User: The target is a DUF2793 domain-containing protein from an unclassified Shinella, possibly just one domain of it.

Target sequence: MDRVNGADFVDIGGGKRGFVGEDLPNGVPGTEVTDDWLNGVQEEVLAVIEDAGIVPDAGDNTQLLQALAWRDASRTIPFIPVTAVDVTAPPGAPAVAEAYVVPPGATDAWAGREQQIAQWTGNAWRYLDAPDGHVVGTPDGVQFTRIAGVYTAFETQFNRLYSFFVGQF

Starting minibinder: MSKREARELMREMAQMKRFMMAPFRAHARWLRRRRNRRGLRRLRTQMQTMEVLFQIMEEKVKRNA

A model of the two together, with the target as the first chain:
């Protein structure tokens, strides 16, 4: 994809071609939006969506976000340190970047966010609904893996896997 | 299974172990930066448990070779 090359493009800084809105009282006609540029934006977004194995759906405008979540889970260490997994209400004075797994029965801003990760930005909570296989860890050194939508402690996961594999051989 | 097949499975299991240990190493780095010796000790116990799981699976592969 290249920057806009339609009529009346402007320098938006550093010699970069960009858009300006129409302002006829000040003699600005506005930058022409071309099919090449629009198709370029479309195909850049869809390339990410389709690489994640997602079939394009006009009824779902969250598909790029879904694709990026899958890339994060598949290309980086899928681990987030959290303060706790069992705190049922948002703390009153969280530190910036402090994160929690939202437990069942959570209240206030966390209501409806069960098993998402809530992180304090300094002025609001941001949420990550991570896929299964994602891992969190707490200050007491406990790891949890998301299994069937629930962050499950390593010791519980180990007991199930051990029983299964012992029975298979 | 043949000795060749057992060696190939052992290599695959070693790769899987390295991948599964990566979150434990990331967690350990985070606890170390916080100077959290108690949490780090607890985490290392879980890492040793993972080692035991892989040892059990490796022994079963060797028995079936």
């Amino acid at each position: 994809m290249d920057r806009v090359n339609g009529a009346d493009f402007v320098d938006i800084g550093g010699g970069k071609r960009g858009f300006v809105g129409e302002d006829l009282p000040n003699g600005v006609p506005g930058t022409e939006v071309t099919d090449d540029w629009l198709n370029g934006v479309q195909e850049e977004v869809l390339a990410v969506i389709e690489d994640a194995g997602i079939v394009p759906d006009a009824g779902d405008n969250t598909q790029l976000l879904q694709a990026l979540a899958w890339r994060d889970a598949s290309r980086t260490i899928p681990f987030i340190p959290v303060t706790a997994v069992d705190v049922t209400a948002p703390p009153g004075a969280p530190a910036v970047a402090e994160a929690y797994v939202v437990p069942p029965g959570a209240t206030d801003a966390w209501a409806g966010r069960e098993q998402q990760i809530a992180q304090w930005t300094g002025n609001a909570w941001r949420y990550l609904d991570a896929p299964d296989g994602h891992v969190v860890g707490t200050p007491d050194g406990v790891q949890f893996t998301r299994i069937a939508g629930v962050y499950t402690a390593f010791e519980t996961q180990f007991n199930r896997l051990y029983s299964f594999f012992v029975g298979q051989f | 299974m043949s000795k060749r097949e057992a060696r190939e499975l052992m290599r695959e299991m070693a790769q899987m172990k390295r991948f599964m240990m990566a979150p434990f190493r990331a967690h350990a780095r985070w606890l170390r930066r916080r100077r959290n010796r108690r949490g780090l000790r607890r985490l290392r116990t879980q890492m040793q448990t993972m080692e035991v799981l892989f040892q059990i699976m490796e022994e079963k592969v060797k028995r079936n070779a």

Model: Every structure and outcome here is a computed prediction, with no experimental measurement behind it.

User: The first step mutates the binder with A22W and G39N. Ala22, in helix 1, rests against the target's Ile77, while Gly39, in helix 2, only grazes its Pro139, Asp140 and Gly141. Is the pair an upgrade?

Model: No, it is a large predicted downgrade. The variant has no reliable pose on the target. Both mutations add bulk where there may be little room, but either could be responsible.

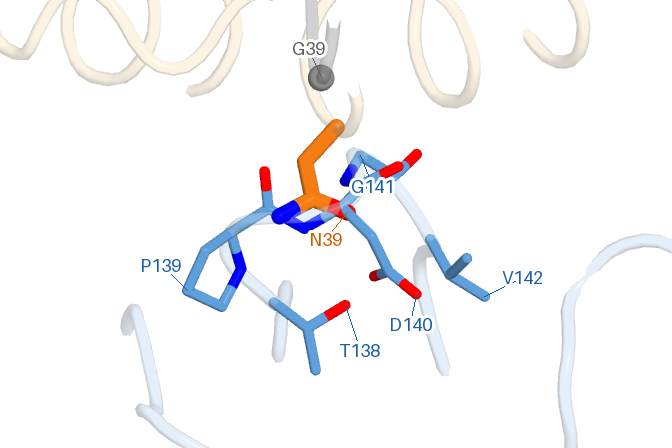
G39N near the target's Pro139, Asp140 and Gly141, with the variant laid onto the earlier pose, the old side chain gray, the new one orange and target residues blue. These views use one predicted model apiece and draw its polar contacts as dashes; some don't hold up in repeat predictions, and the text doesn't count them.

User: The binder's Trp30, in helix 1, lies against the target's Pro81, Thr138 and Pro139. In the model, does W30F tighten or loosen the complex?

Model: It loosens the modelled complex, and the binder's placement becomes uncertain. Phenylalanine is still aromatic, but its single ring probably cannot span both prolines as tryptophan does.

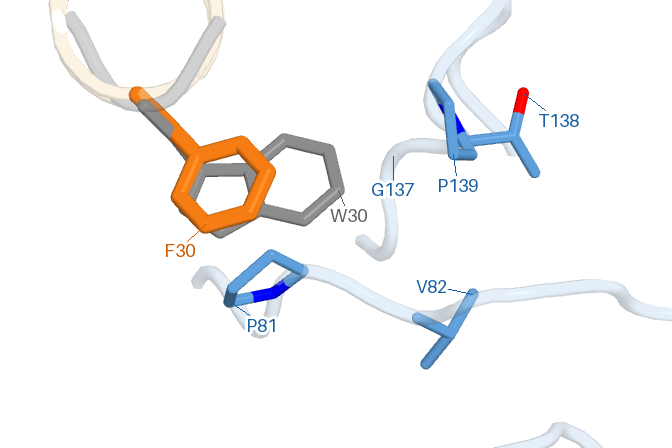
W30F beside the target's Pro81, Thr138 and Pro139.

User: The binder's Gln15, in helix 1, has no consistent target contact. Gln46, in helix 2, hydrogen-bonds to the backbone of the target's Gly141 and Gln143 and touches its Phe154. Say whether Q15R with Q46M raises binding.

Model: It does, by the prediction, and this becomes the working design. Arg15 has no consistent contact either. Met46 gives up the hydrogen bonds and lies against the target's Phe154, Glu155 and Phe158. The binder's Met20 gains Phe154 and Met50 gains Phe158, while its Leu43, Thr49 and Ile56 lose Gln143, Phe154 and Tyr162, respectively. Flexible, nonpolar methionine plausibly suits this aromatic patch, though Arg15 may contribute too.

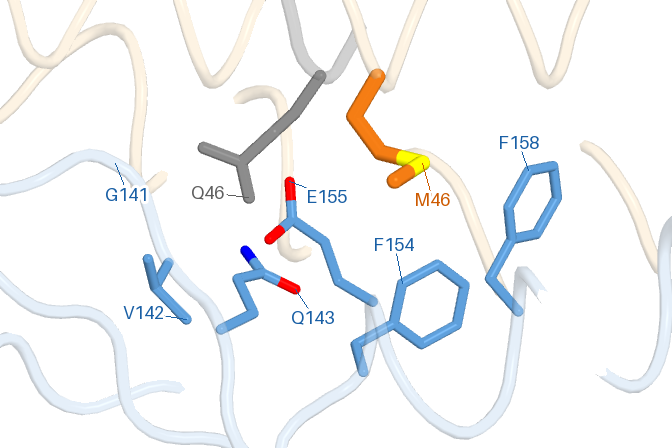
Q46M among the target's Gly141, Gln143, Phe154, Glu155 and Phe158.

User: In the working design, Met57 of helix 2 touches the target's Phe165. Is the M57L variant going to bind the target worse?

Model: No, predicted binding is about equal, so Met57 stays. Leu57 makes no lasting contact, and the binder's Met50 loses the target's Phe158. Those contacts seem to count for little in this design.

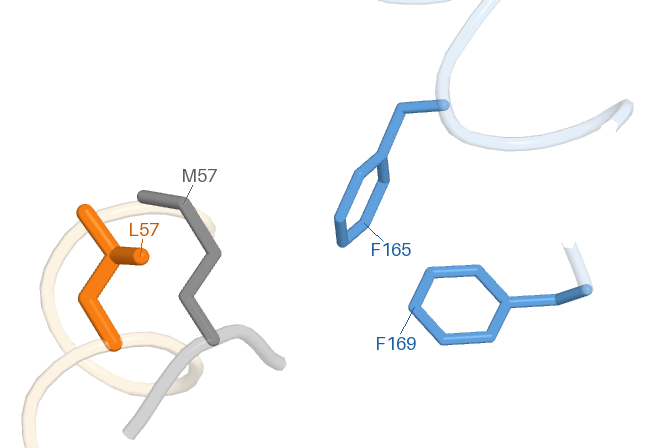
M57L near the target's Phe165 and Phe169.

User: Also in helix 2, Leu43 sits against the target's Gly141, and Lys60 against its Phe169. Is L43D with K60R an upgrade?

Model: No, it is a predicted downgrade. Arg60 keeps the Phe169 contact, but Asp43 only brushes the target's Gly141 and Gln143. Losing nonpolar cover and placing a negative charge near the target's Asp140 could explain it, although neither mutation appears alone.

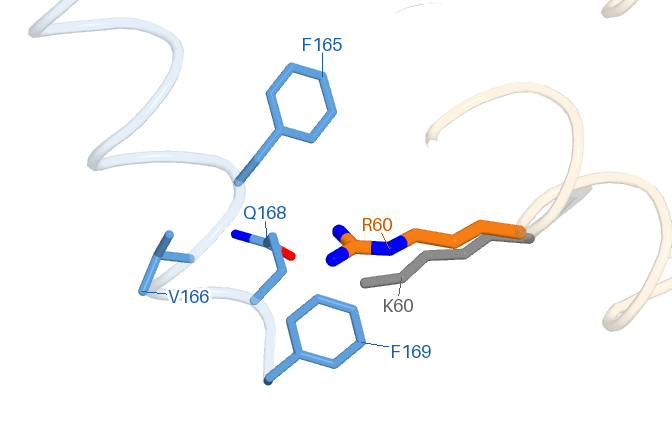
K60R near the target's Phe165, Val166 and Phe169.

User: Back to the binder's Ala22, against the target's Ile77, and Gly39, which skims the target's Pro139 to Gly141. Do A22V and G39V tighten or loosen the modelled complex?

Model: They loosen it greatly, and the model finds no convincing placement. Even valine may be too big at one of these sites, or its branched side chain may strain a helix. Which site objects remains open.

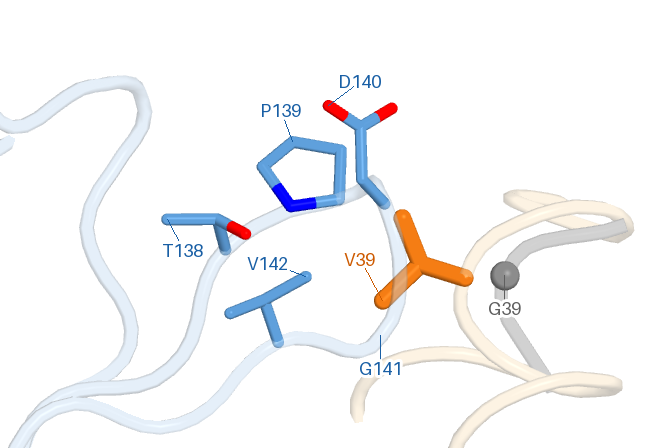
G39V by the target's Pro139, Asp140 and Gly141, with the variant overlaid on the earlier pose.

User: The binder's Phe24, in helix 1, contacts the target's Gln143 and Phe154. Gly39 skims the same loop as before, and Met46 meets the target's Phe154, Glu155 and Phe158. Say whether F24L, G39Y and M46V together raise binding.

Model: They don't; predicted binding falls sharply, with no dependable pose. Leucine and valine could leave gaps around the target's Phe154, and tyrosine could crowd the loop. The effects cannot be separated.

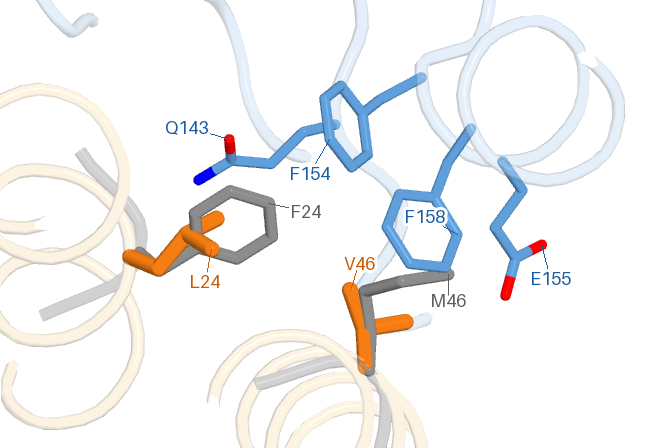
F24L and M46V around the target's Gln143, Phe154, Glu155 and Phe158, with the variant overlaid on the earlier pose.

User: Leu31, in the binder's helix 1, leans on the target's Pro139. Is the L31Q variant going to bind worse?

Model: Yes, far worse in the prediction, and its position on the target is unresolved. Glutamine is similar in size but polar, which suggests that the proline ring needs a nonpolar neighbor.

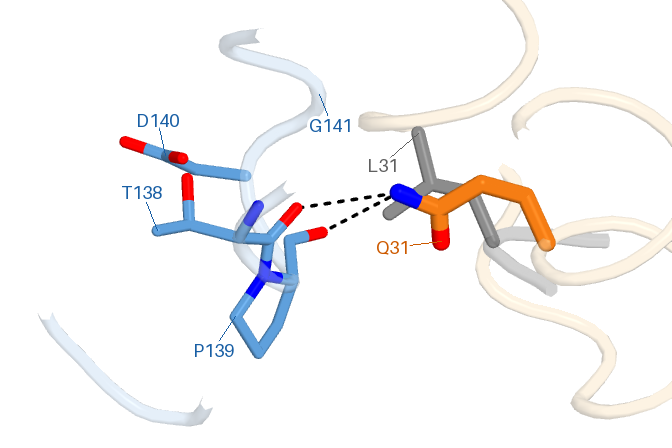
L31Q beside the target's Thr138, Pro139 and Asp140.

User: Thr49, in the binder's helix 2, touches the target's Phe158. Is T49V an upgrade?

Model: No, the model makes it more of a sidegrade, and Thr49 stays. Val49 also touches Phe158, while the binder's Met50 loses that contact. Valine has nearly the same shape as threonine, so the hydroxyl seems unimportant.

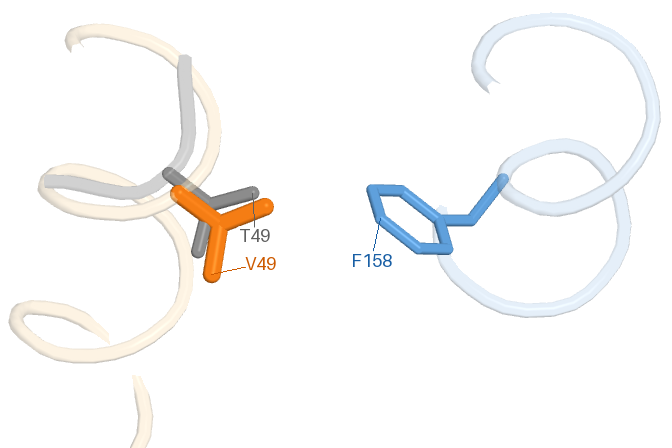
T49V next to the target's Phe158.

User: The binder's Pro23, in helix 1, nestles against the target's Ile77, Phe79 and Val135, with a backbone hydrogen bond to its Gln143. Phe24 meets the target's Gln143 and Phe154, and Lys60 its Phe169. Do P23F, F24Y and K60N tighten or loosen the complex?

Model: They loosen the modelled complex severely, leaving no trustworthy pose. Phenylalanine may not fit the proline's snug site, but the added hydroxyl at 24 and the shorter side chain at 60 could also matter.

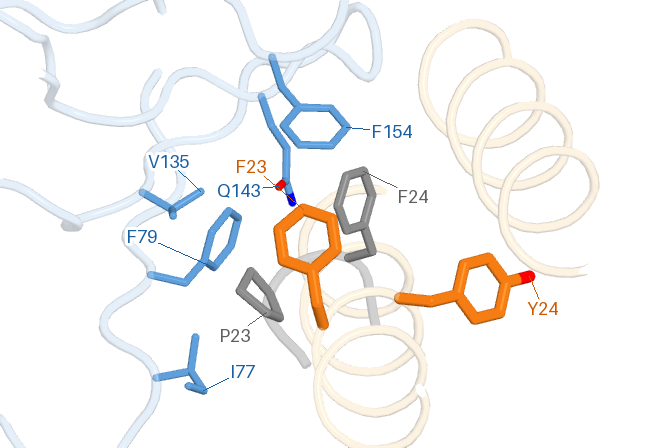
P23F and F24Y among the target's Ile77, Phe79, Val135, Gln143 and Phe154, with the variant overlaid on the earlier pose.

User: Along the binder's helix 1, Phe19 has no regular target contact, Ala26 touches the target's Phe79, and Leu31 its Pro139. Say whether F19Y, A26I and L31Y raise binding.

Model: They don't; they lower predicted binding a great deal, and the model cannot place the binder with confidence. Larger residues at 26 and 31 might push the helix off the target, though no single mutation can be blamed.

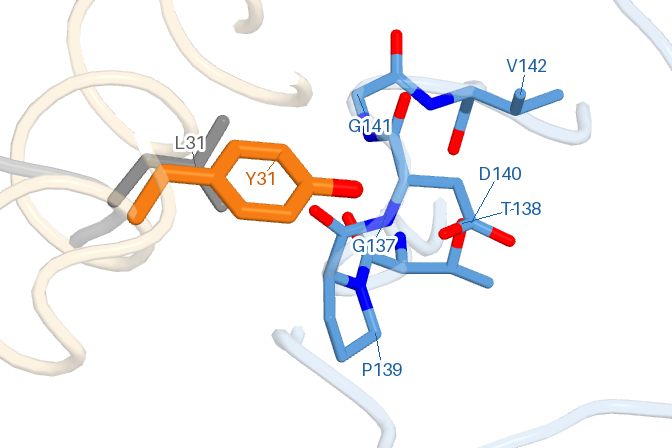
L31Y near the target's Thr138, Pro139 and Asp140, with the variant overlaid on the earlier pose.

User: Take the binder's Trp30 again, on the target's Pro81, Thr138 and Pro139. Is the W30R variant going to bind worse?

Model: Yes, it is expected to bind much worse, and no clear pose emerges. Arginine has the length, but it is charged and flexible. As with phenylalanine, the missing feature is probably tryptophan's broad ring surface.

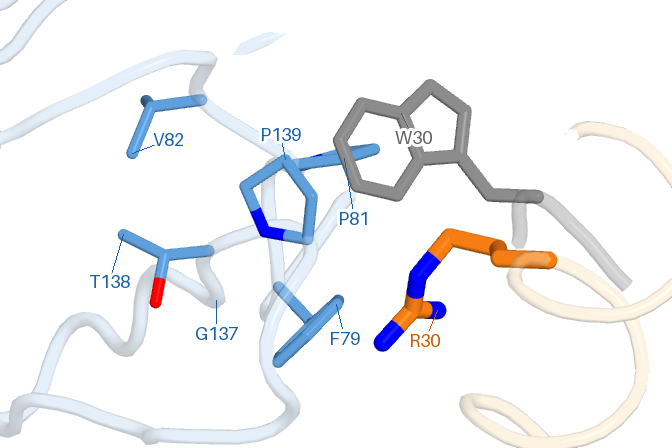
W30R by the target's Pro81, Thr138 and Pro139.

User: Asn36, in the loop between the binder's helices, hydrogen-bonds to the backbone of the target's Pro139. Lys60 rests on the target's Phe169. Is N36D with K60R an upgrade?

Model: No, it is a major predicted downgrade, without a reliable pose. Aspartate's side chain cannot donate a hydrogen bond to proline's carbonyl, and it brings a negative charge near the target's Asp140. That is a plausible cause, but K60R is in both this variant and an earlier weaker one, so it cannot be cleared.

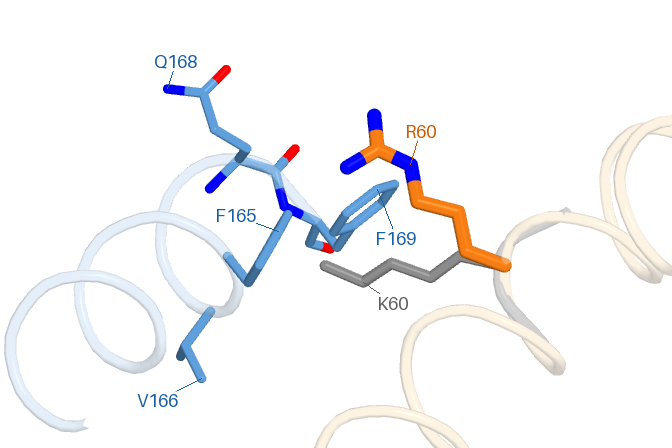
K60R near the target's Phe165, Val166 and Phe169, with the variant overlaid on the earlier pose.

User: With the binder's Trp30 covering the target's Pro81, Thr138 and Pro139, and Lys60 on its Phe169, do W30S and K60V tighten or loosen the modelled complex?

Model: They loosen it markedly, and the docking becomes uncertain. Serine removes the rings altogether, so the result fits the other losses at position 30, though Val60 may share the blame.

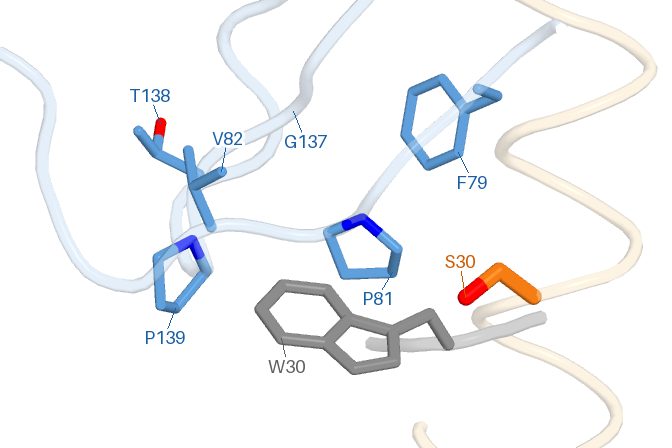
W30S near the target's Pro81, Thr138 and Pro139.

User: The binder's Leu43 contacts the target's Gly141, and Lys60 its Phe169. Say whether L43F with K60H raises binding.

Model: It doesn't; computed binding drops steeply, and the binder has no settled placement. A rigid ring at 43 may be too bulky so close to the target's backbone, but the effect of His60 is unknown.

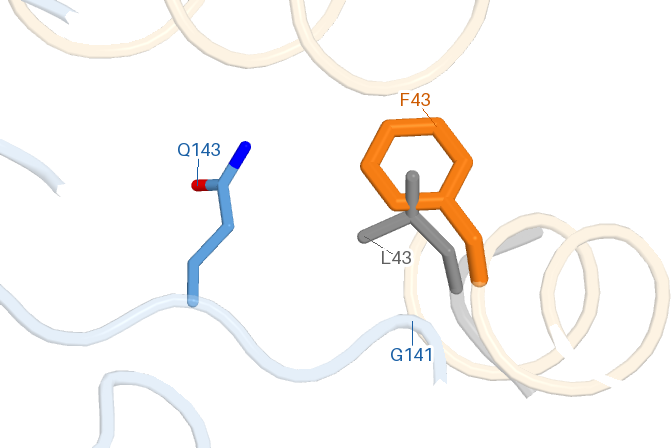
L43F beside the target's Gly141 and Gln143.

User: His27, in the binder's helix 1, touches the target's Phe79, Gly137, Gly141, Val142 and Gln143. It also hydrogen-bonds to the target's Gln143 and the backbone of its Thr138. Is the H27N variant going to bind worse?

Model: Yes, the prediction is far worse, with no credible pose. Asparagine can form hydrogen bonds too, but it probably lacks the reach and ring shape to fill this site while meeting both partners.

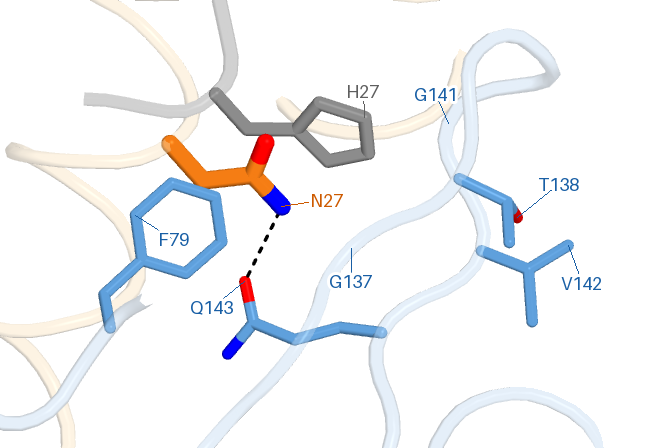
H27N among the target's Phe79, Gly137, Thr138, Gly141 and Gln143.

User: Is K60Y by itself an upgrade, given that the binder's Lys60 lies on the target's Phe169?

Model: No, it is a predicted sidegrade, so Lys60 remains. Tyr60 has no persistent target contact, which suggests that the lysine's contact is dispensable. That hints that the earlier losses involving position 60 owe more to the accompanying mutations, without proving it.

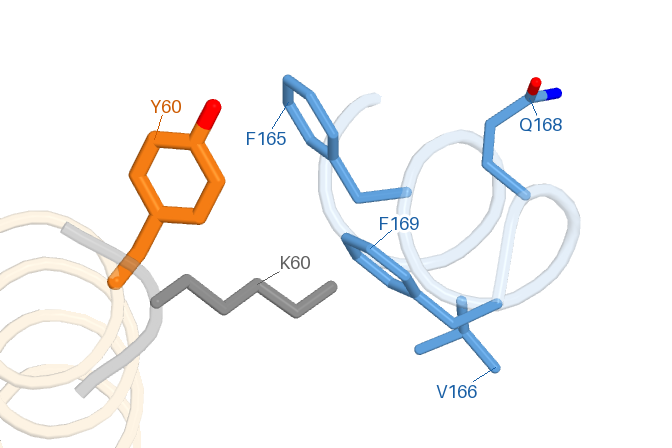
K60Y near the target's Phe165, Val166 and Phe169.

User: Ile56, in helix 2, has no consistent target contact in the working design. In the model, does I56H tighten or loosen the complex?

Model: It tightens the modelled complex greatly, and this becomes the working design. His56 lies against the target's Tyr162 and hydrogen-bonds to it. The binder's Leu9 and Met13 now reach the target's Phe165, and Met1 its Phe169, although the salt bridge from binder Arg42 to target Glu155 is lost. A polar ring suits both tyrosine's ring and its hydroxyl, and it probably anchors this end of the binder, bringing helix 1 into contact as well.

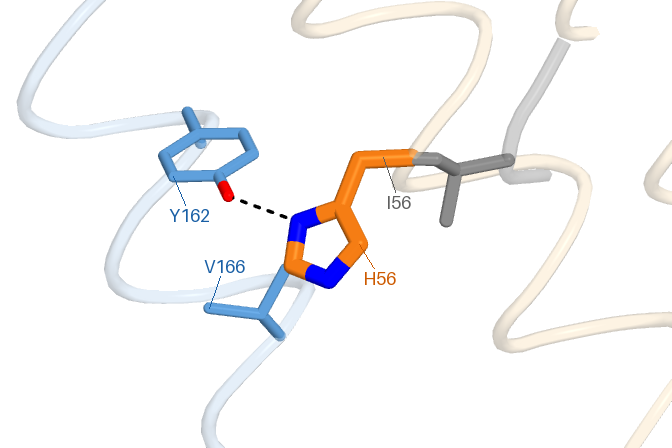
I56H by the target's Tyr162 and Val166.

User: In helix 2 of that design, Leu43 touches the target's Gly141, Leu53 its Phe158 and Tyr162, and Lys60 its Phe169. Say whether L43V, L53K and K60L raise binding.

Model: They do, in the prediction, and all three are kept. Val43 still touches Gly141. Lys53 retains Phe158 and Tyr162 and adds a hydrogen bond to the target's Asn159, while Leu60 covers the target's Val166 as well as Phe169. The binder's Arg42 gains Gly141 and His56 gains Val166, but His27 no longer packs against Thr138, despite keeping its backbone hydrogen bond. Lysine's carbon chain can stand in for leucine while its tip reaches a polar partner, and Leu60 suits nonpolar neighbors. Both may help, but the credit belongs to the set.

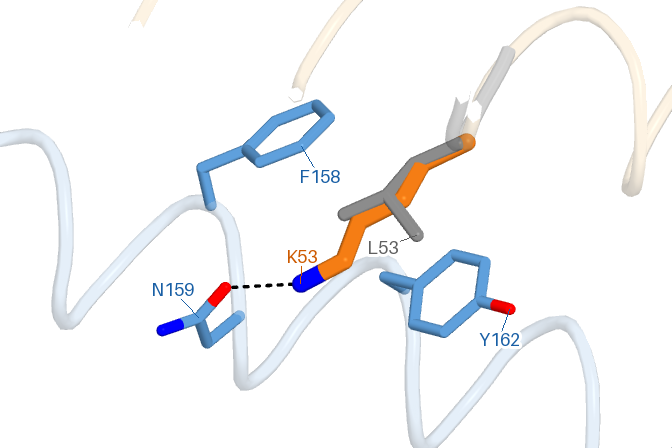
L53K among the target's Phe158, Asn159 and Tyr162.

User: Which design is best overall, and what does this target want from a binder?

Model: The best carries Q15R, L43V, Q46M, L53K, I56H and K60L. It is predicted to bind far better than the start, with a confidently modelled interface.

Final sequence: MSKREARELMREMARMKRFMMAPFRAHARWLRRRRNRRGLRRVRTMMQTMEVKFQHMEELVKRNA

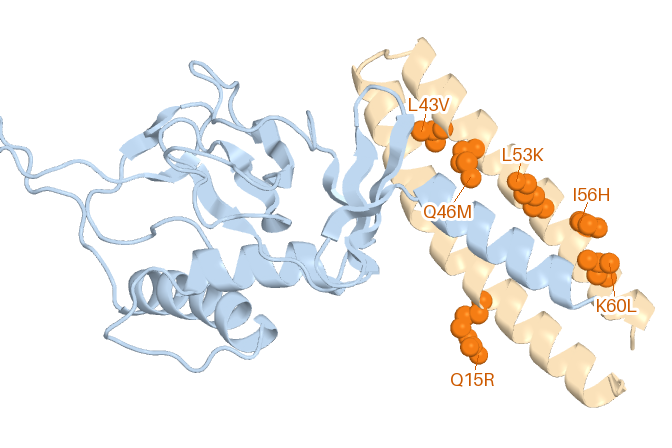
The final complex, with the target pale blue, the binder pale orange and side chains that differ from the start as orange spheres.

The predictions favor a binder that holds two regions. The first is the target's Ile77 to Pro81 together with Val135 to Gln143. Here they favor tryptophan's broad rings at binder position 30, histidine's shape and hydrogen bonds at 27, and nonpolar leucine at 31, each supported by single mutations. Ala22, Pro23, Phe24, Ala26, Asn36 and Gly39 of the binder also look worth keeping, though they change only in combinations. Position 43 does well with leucine or valine.

The second is the target's aromatic-rich helical stretch from Phe154 to Val166, with Phe169 beyond. Here the predictions favor nonpolar cover with well-placed polar groups, most clearly a histidine at binder position 56 that pairs with the target's Tyr162. Methionine at 46, lysine at 53 and leucine at 60 also fit, with evidence only from combined mutations. Binder positions 49 and 57 tolerate the conservative swaps tried.

The predictions argue against replacing the binder's rings at 27 and 30 or making 31 polar. More tentatively, they disfavor added bulk at 22, 23, 26, 39 and 43, and acidic side chains near the target's Asp140.